Interface mutations in a nanobody designed against a SnoaL-like protein

The starting design is a nanobody (VHH) for which modelling finds no reliable placement on its target, a bacterial SnoaL-like domain-containing protein. Every structure and binding outcome described here is computed rather than measured.

Target sequence: MTTAIEEKNTAFVLDALDTLFNKKDYEKAAQFWSDAYVQHSRHVPAGRDGLFGLVRSLSDIRFEYDMVIAKDDFVWVHSRYTSSATPAAMIALDILRIEDGKLVEHWDVLQDEPTRSESAGGYPMFGNTFPDEQ

Starting design: QVQLQESGGGLVQAGGSLRLSCTYSGQTSLLGRMGWFRQAPGKERETVATIFLNVDITQYADAVKGRFTISRDNAKDTVYLEMNSLKPEDTAVYYCASERFWSGSTGWDNWGQGTQVTVSS

Here is the predicted structure of the unmutated complex.
């Protein structure tokens, strides 16, 4: 059962990610991320500045999501990121912690989005179709 | 694939300076992070410095902070390691390595052949 705060946290996280990655509205995005933001990802430089700097360097980066699960202060997002800087989209599980109305902490697990021939099981990692079948 | 070629190693007196170069080629649009590593005889390879190629964010091992500087010249597809105030304990084979941008694989994907740095007392 999802609580009202968990529904609010879900909407907050999705709005934050869209604002940063898709809209690239860095002034508005700064309202979502804490200035004490902690980054655990191997792939994202430390802090809010590291995250925003990475996104600035990738002007064509796009974010989309499939499944979202919220529990207590955490939101888990099944994400897909695209950029011309990578030949395959990146499938992510993004884990974000919210405290006092701000994003304060992030982890991720990543894999390259497989084509049908790369998939051992024959089912896509994101959505209902493989990227090479669109 | 990405290919890496180190150069600039050699013999230098303690207190001296040396600049290592690492040129990269191949599928370079996929590069996210590069780094310098070193391995002394009988020791495990250790990280010296890393740089995210799309942003000016660097990291350094404690032992080299303030003495070494990693930098890049994307026009020349080259990453440098400026080593100042060299000490005998900096003696090692230095390796350049690269990591794919947003990789699902674990760790550094490509390695150079290494270049010897010897610091005499």
């Amino acid at each position: 059962m999802t609580t009202a705060i968990e529904e609010k946290n879900t909407a907050f996280v999705l709005d934050a990610l869209d604002t940063l990655f898709n809209k690239k509205d860095y002034e508005k995005a700064a309202q979502f991320w804490s200035d004490a933001y902690v980054q655990h990802s191997r792939h994202v430089p430390a802090g809010r500045d590291g995250l925003f700097g990475l996104v600035r360097s990738l002007s064509d980066i796009r974010f989309e999501y499939d499944m979202v699960i919220a529990k207590d202060d955490f939101v888990w997002v099944h994400s897909r990121y695209t950029s011309s800087a990578t030949p395959a989209a990146m499938i992510a599980l993004d884990i974000l912690r919210i405290e006092d109305g701000k994003l304060v902490e992030h982890w991720d697990v990543l894999q390259d989005e497989p084509t049908r021939s790369e998939s051992a099981g024959g089912y896509p990692m994101f959505g209902n179709t493989f990227p090479d079948e669109q | 694939q990405v290919q890496l070629q180190e150069s600039g190693g050699g013999l230098v007196q303690a207190g001296g300076s040396l600049r290592l170069s690492c040129t990269y080629s191949g599928q370079t649009s996929l590069l996210g992070r590069m780094g310098w590593f070193r391995q002394a005889p009988g020791k495990e390879r250790e990280t010296v410095a890393t740089i995210f190629l799309n942003v000016d964010i660097t990291q350094y091992a404690d032992a080299v902070k303030g003495r070494f500087t990693i930098s890049r010249d994307n026009a020349k597809d080259t990453v440098y390691l400026e080593m100042n105030s060299l000490k005998p304990e900096d003696t090692a084979v230095y390796y350049c390595a690269s990591e794919r941008f947003w990789s699902g694989s674990t760790g550094w994907d490509n390695w150079g052949q290494g270049t010897q740095v010897t610091v005499s007392s």

Residues are numbered sequentially along each chain, not by an antibody convention. Each trial mutates the working design, the best so far, and is compared with it.

Trial 1. F52->I, in CDR2, gives a poorer predicted binder. A branched aliphatic side chain replaces an aromatic ring, but neither version can be placed reliably, so contacts cannot explain the result.

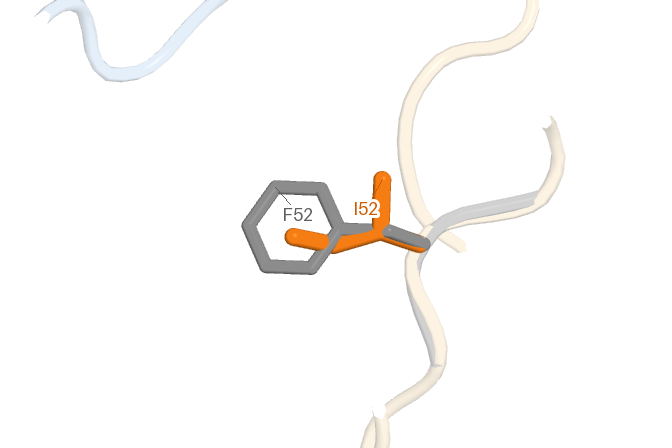
F52->I, with the old binder laid onto the new pose and no target residue near enough to draw; close-ups show old side chains gray, new ones orange and target residues blue. Here and below, any dashes link polar atoms that lie close in one sampled model; a bond that most other predictions lack is treated as absent in the text.

Trial 2. R33->E, in CDR1, is predicted to weaken binding. The mutation reverses a charge, but with the pose uncertain before and after, no particular interaction can be held responsible.

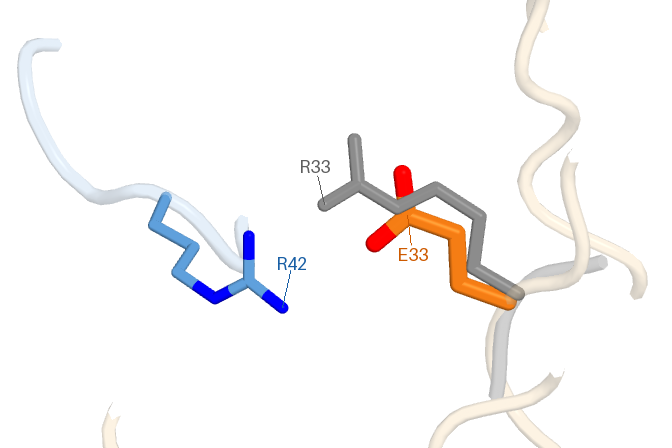
R33->E, shown with target R42.

Trial 3. With L30->Y, in CDR1, the modelled interaction gets stronger. The nanobody now takes a defined position, with Y30 lying against target loop residues A85, T86 and P87. Aromatic rings often stack well on proline and backbone, so tyrosine's broad face may suit this loop better than leucine's branched tip. Y30 enters the working design.

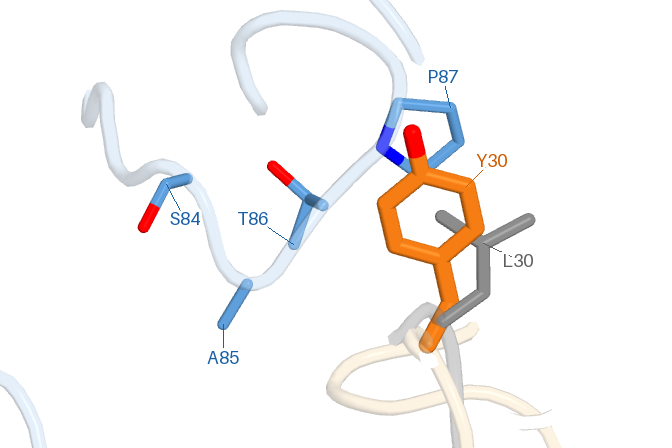
L30->Y beside target S84, A85, T86 and P87.

Trial 4. V55->R, in CDR2, is far inferior by the score. V55 rests against G53 in a target helix, whereas the arginine variant has no dependable pose. Glycine allows a close approach, which probably leaves little room for a long, charged side chain.

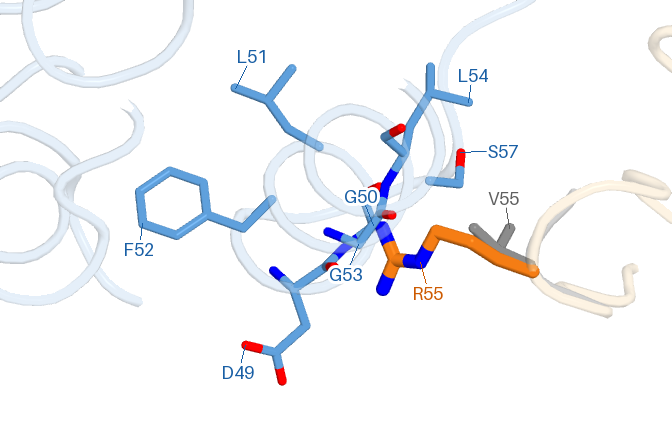
V55->R laid onto the earlier design's pose, with target D49 through L54 and S57.

Trial 5. The CDR3 variant E99->Q is expected to be a much weaker binder. E99 forms a salt bridge with target R42, and after the mutation the nanobody's placement becomes uncertain. Glutamine keeps nearly the same shape, suggesting that the negative charge is what matters.

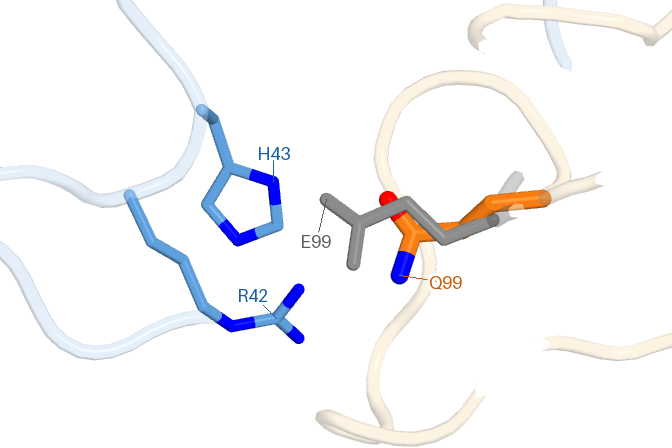
E99->Q, shown with target R42 and H43.

Trial 6. W102->F, in CDR3, is predicted to strengthen binding. Tryptophan contacts target H43, I61, Y81 and M90. Phenylalanine keeps H43 and M90 but exchanges the others for L54, L58 and L110, while binder F101 loses contact with target T86. The smaller, wholly nonpolar ring seems to fit better among these leucines. F102 is carried forward with Y30.

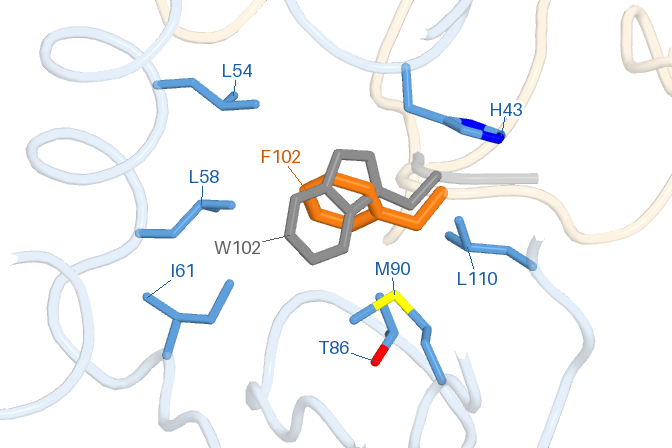
W102->F among target H43, L54, L58, I61, T86, M90 and L110.

Trial 7. T106->S, in CDR3, leaves predicted binding essentially unchanged. A backbone hydrogen bond from T106 to target R42 gives way to a glancing contact, so neither that bond nor threonine's methyl group appears decisive. The working design keeps T106.

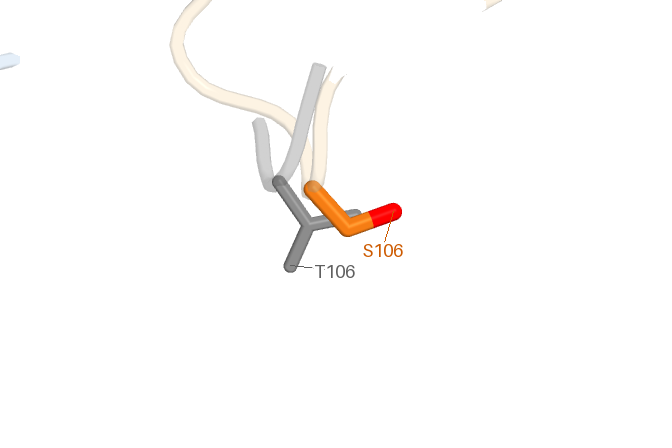
T106->S, with no target residue near enough to draw.

Trial 8. Y30->P yields a poorer predicted binder. Of tyrosine's three target partners, proline retains A85 and loses T86 and P87. Its compact ring probably cannot span the loop, and may also constrain the CDR1 backbone.

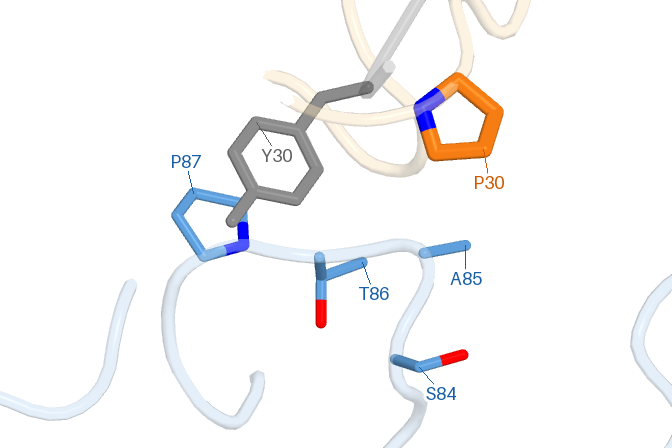
Y30->P beside target S84 through P87.

Trial 9. With E99->I, the modelled interaction gets weaker. Isoleucine only grazes target R42, and the salt bridge is gone. Binder F52 also loses contact with target H43. Binder S105 gains a backbone hydrogen bond to R42, and binder R33 no longer sits close to that like charge, but these changes apparently do not compensate. As with glutamine, the missing negative charge is the likely cause.

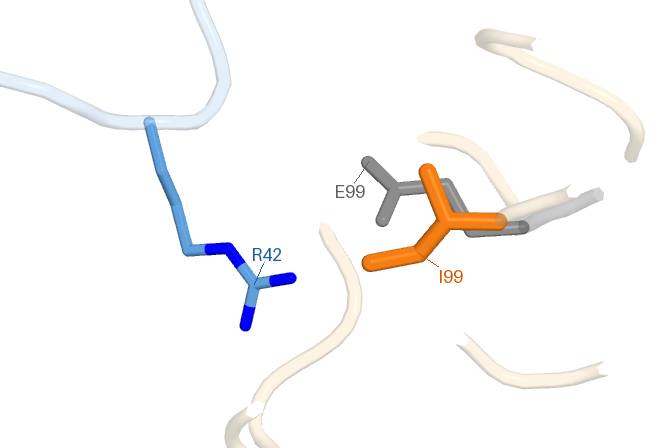
E99->I, shown with target R42.

Trial 10. F52->Y is predicted to weaken binding greatly. Phenylalanine lies against target H43 and P45, whereas tyrosine keeps only P45, although binder S103 gains a backbone hydrogen bond to H43. The added hydroxyl may be hard to accommodate, shifting the ring away from the histidine.

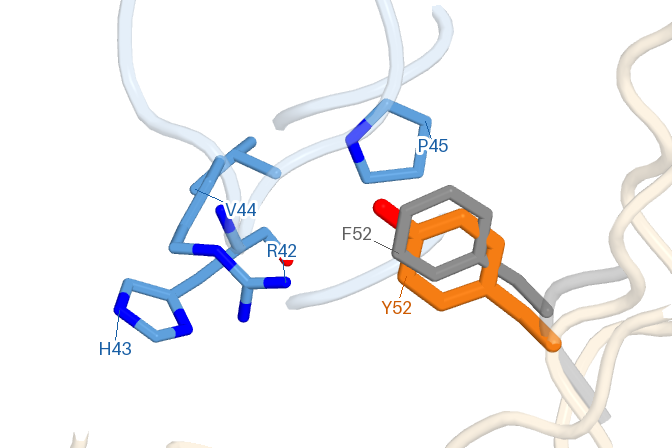
F52->Y beside target R42, H43, V44 and P45.

Trial 11. Y30->S makes a much poorer predicted binder. Packing across target A85, T86 and P87 shrinks to a marginal touch on A85. Binder R100 also loses target P87, while binder S103 gains a backbone hydrogen bond to target H43. Serine seems too small to cover the loop or help hold R100 against it.

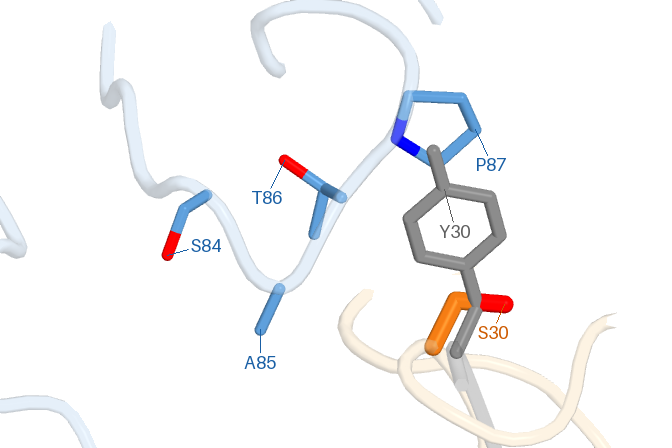
Y30->S beside target S84 through P87.

Trial 12. R100->A, in CDR3, is inferior by the score. Arginine both leans on target P87 and forms a salt bridge with target D112, while alanine makes no persistent contact. The backbone hydrogen bond between binder S103 and target H43 appears again. Arginine's reach and charge may both contribute, but this mutation removes them together.

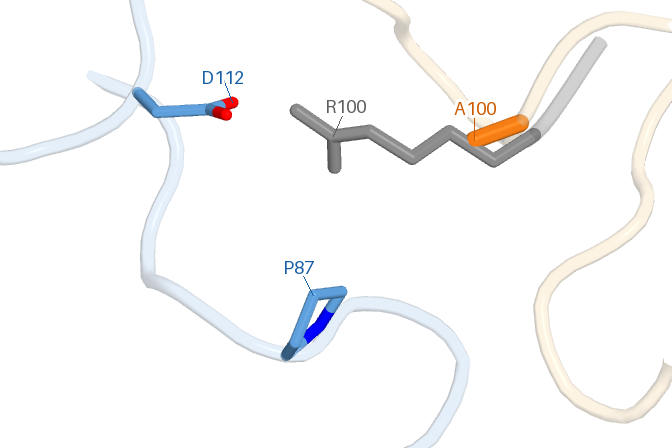
R100->A, shown with target P87 and D112.

Trial 13. The CDR3 variant F101->T is expected to be a weaker binder. Threonine keeps phenylalanine's contacts with target L58 and A85 and adds T86, which binder F102 now also touches, so the local contacts do not explain the decline. Farther away, binder N54 loses its hydrogen bond and packing with target S57, which may account for it.

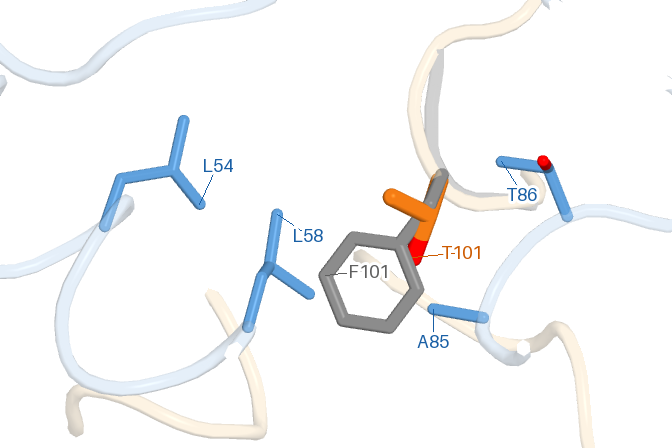
F101->T among target L54, L58, A85 and T86.

Trial 14. I57->Y, in CDR2, produces a better predicted binder. Isoleucine contacts only target P45. Tyrosine retains it, extends onto A46 and hydrogen-bonds to the A46 backbone. A ring with a polar tip plausibly suits a loop offering both small nonpolar side chains and accessible backbone. Y57 joins Y30 and F102 in the working design.

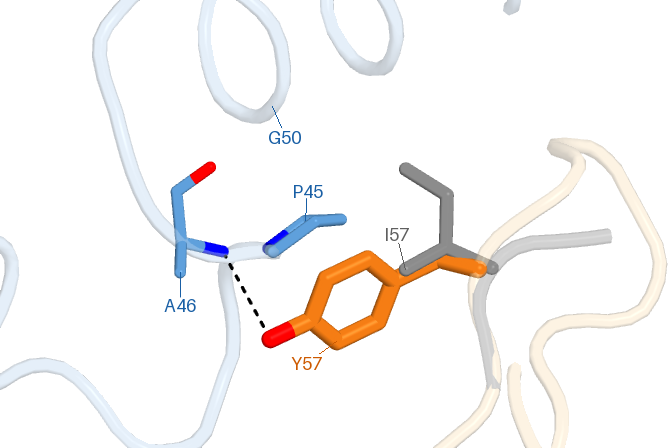
I57->Y beside target P45, A46 and G50.

Trial 15. After Y57->V, the modelled interaction is weaker. Valine, like the original isoleucine, reaches only target P45, losing both the packing and the hydrogen bond at A46. Binder F102 gains contact with target T86, but the reach to A46 appears to be worth more.

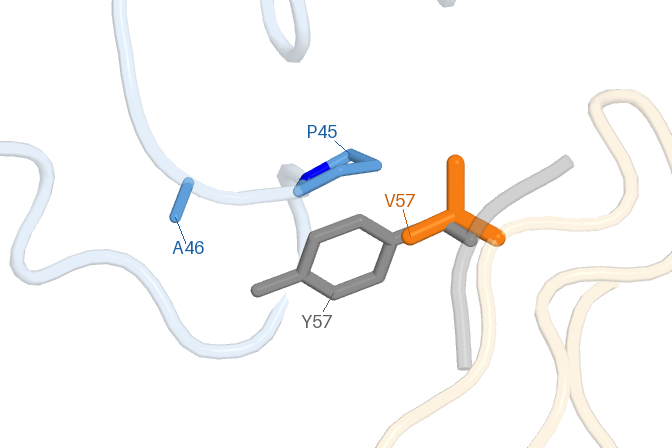
Y57->V beside target P45 and A46.

Trial 16. Y30->S, now tried with Y57 present, is again predicted to weaken binding sharply. Serine merely brushes target A85 and P87, and binder R100 once more loses P87. The added contact in CDR2 apparently cannot replace tyrosine's coverage of this separate loop.

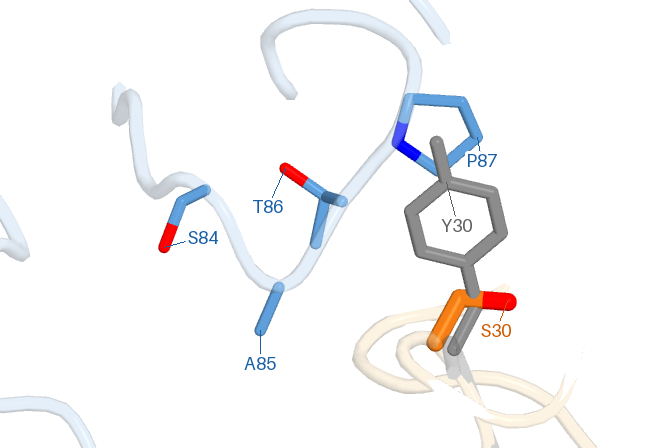
Y30->S in the Y57 design, with target S84 through P87.

Trial 17. Y30->Q gives a poorer predicted binder. Glutamine reaches target A85 and P87 but misses T86, while binder V55 gains contact with target G53. The penalty is smaller than with serine, consistent with a longer, flexible side chain reproducing part of the ring's packing. Y30 is retained.

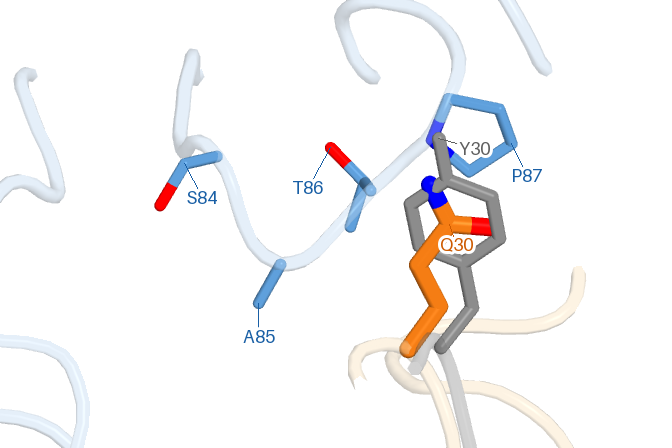
Y30->Q beside target S84 through P87.

The best design overall is that of trial 14, combining L30->Y, W102->F and I57->Y. It is a far better predicted binder than the starting design, and its interface is modelled with confidence.

Final design: QVQLQESGGGLVQAGGSLRLSCTYSGQTSYLGRMGWFRQAPGKERETVATIFLNVDYTQYADAVKGRFTISRDNAKDTVYLEMNSLKPEDTAVYYCASERFFSGSTGWDNWGQGTQVTVSS

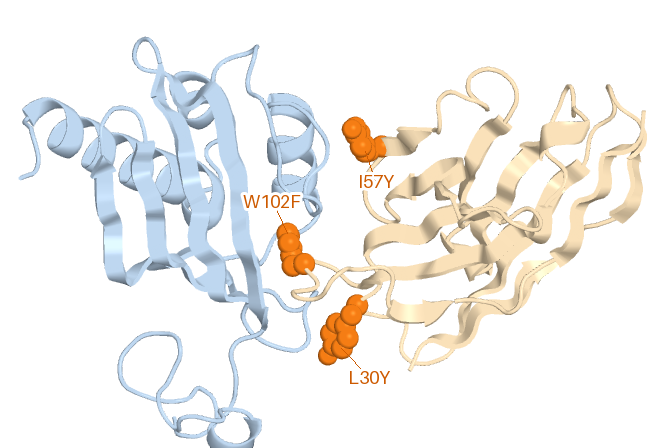
The final complex, with the target pale blue, the binder pale orange and the mutated side chains Y30, Y57 and F102 as orange spheres.

Against this target, the predictions favor well-fitted aromatic rings supported by two salt bridges. Binder position 30 prefers tyrosine across target A85 to P87, and position 57 a tyrosine that covers target P45 and bonds to the A46 backbone. Phenylalanine suits position 52, against target H43 and P45; position 101, against target L58 and A85; and position 102, in the largely hydrophobic patch of target H43, L54, L58, M90 and L110. An acidic residue at 99 and a long basic one at 100 pair with target R42 and D112, respectively. Binder R33 hydrogen-bonds to the target R42 backbone despite their like charges, and binder N54 to target S57, though neither bond is tested in isolation.

The predictions disfavor non-aromatic replacements at 30, 52, 57 and 101, loss of charge at 99 or 100, glutamate at 33 and arginine at 55. Nor do they reward size alone, since phenylalanine is preferred to tyrosine at 52 and to tryptophan at 102.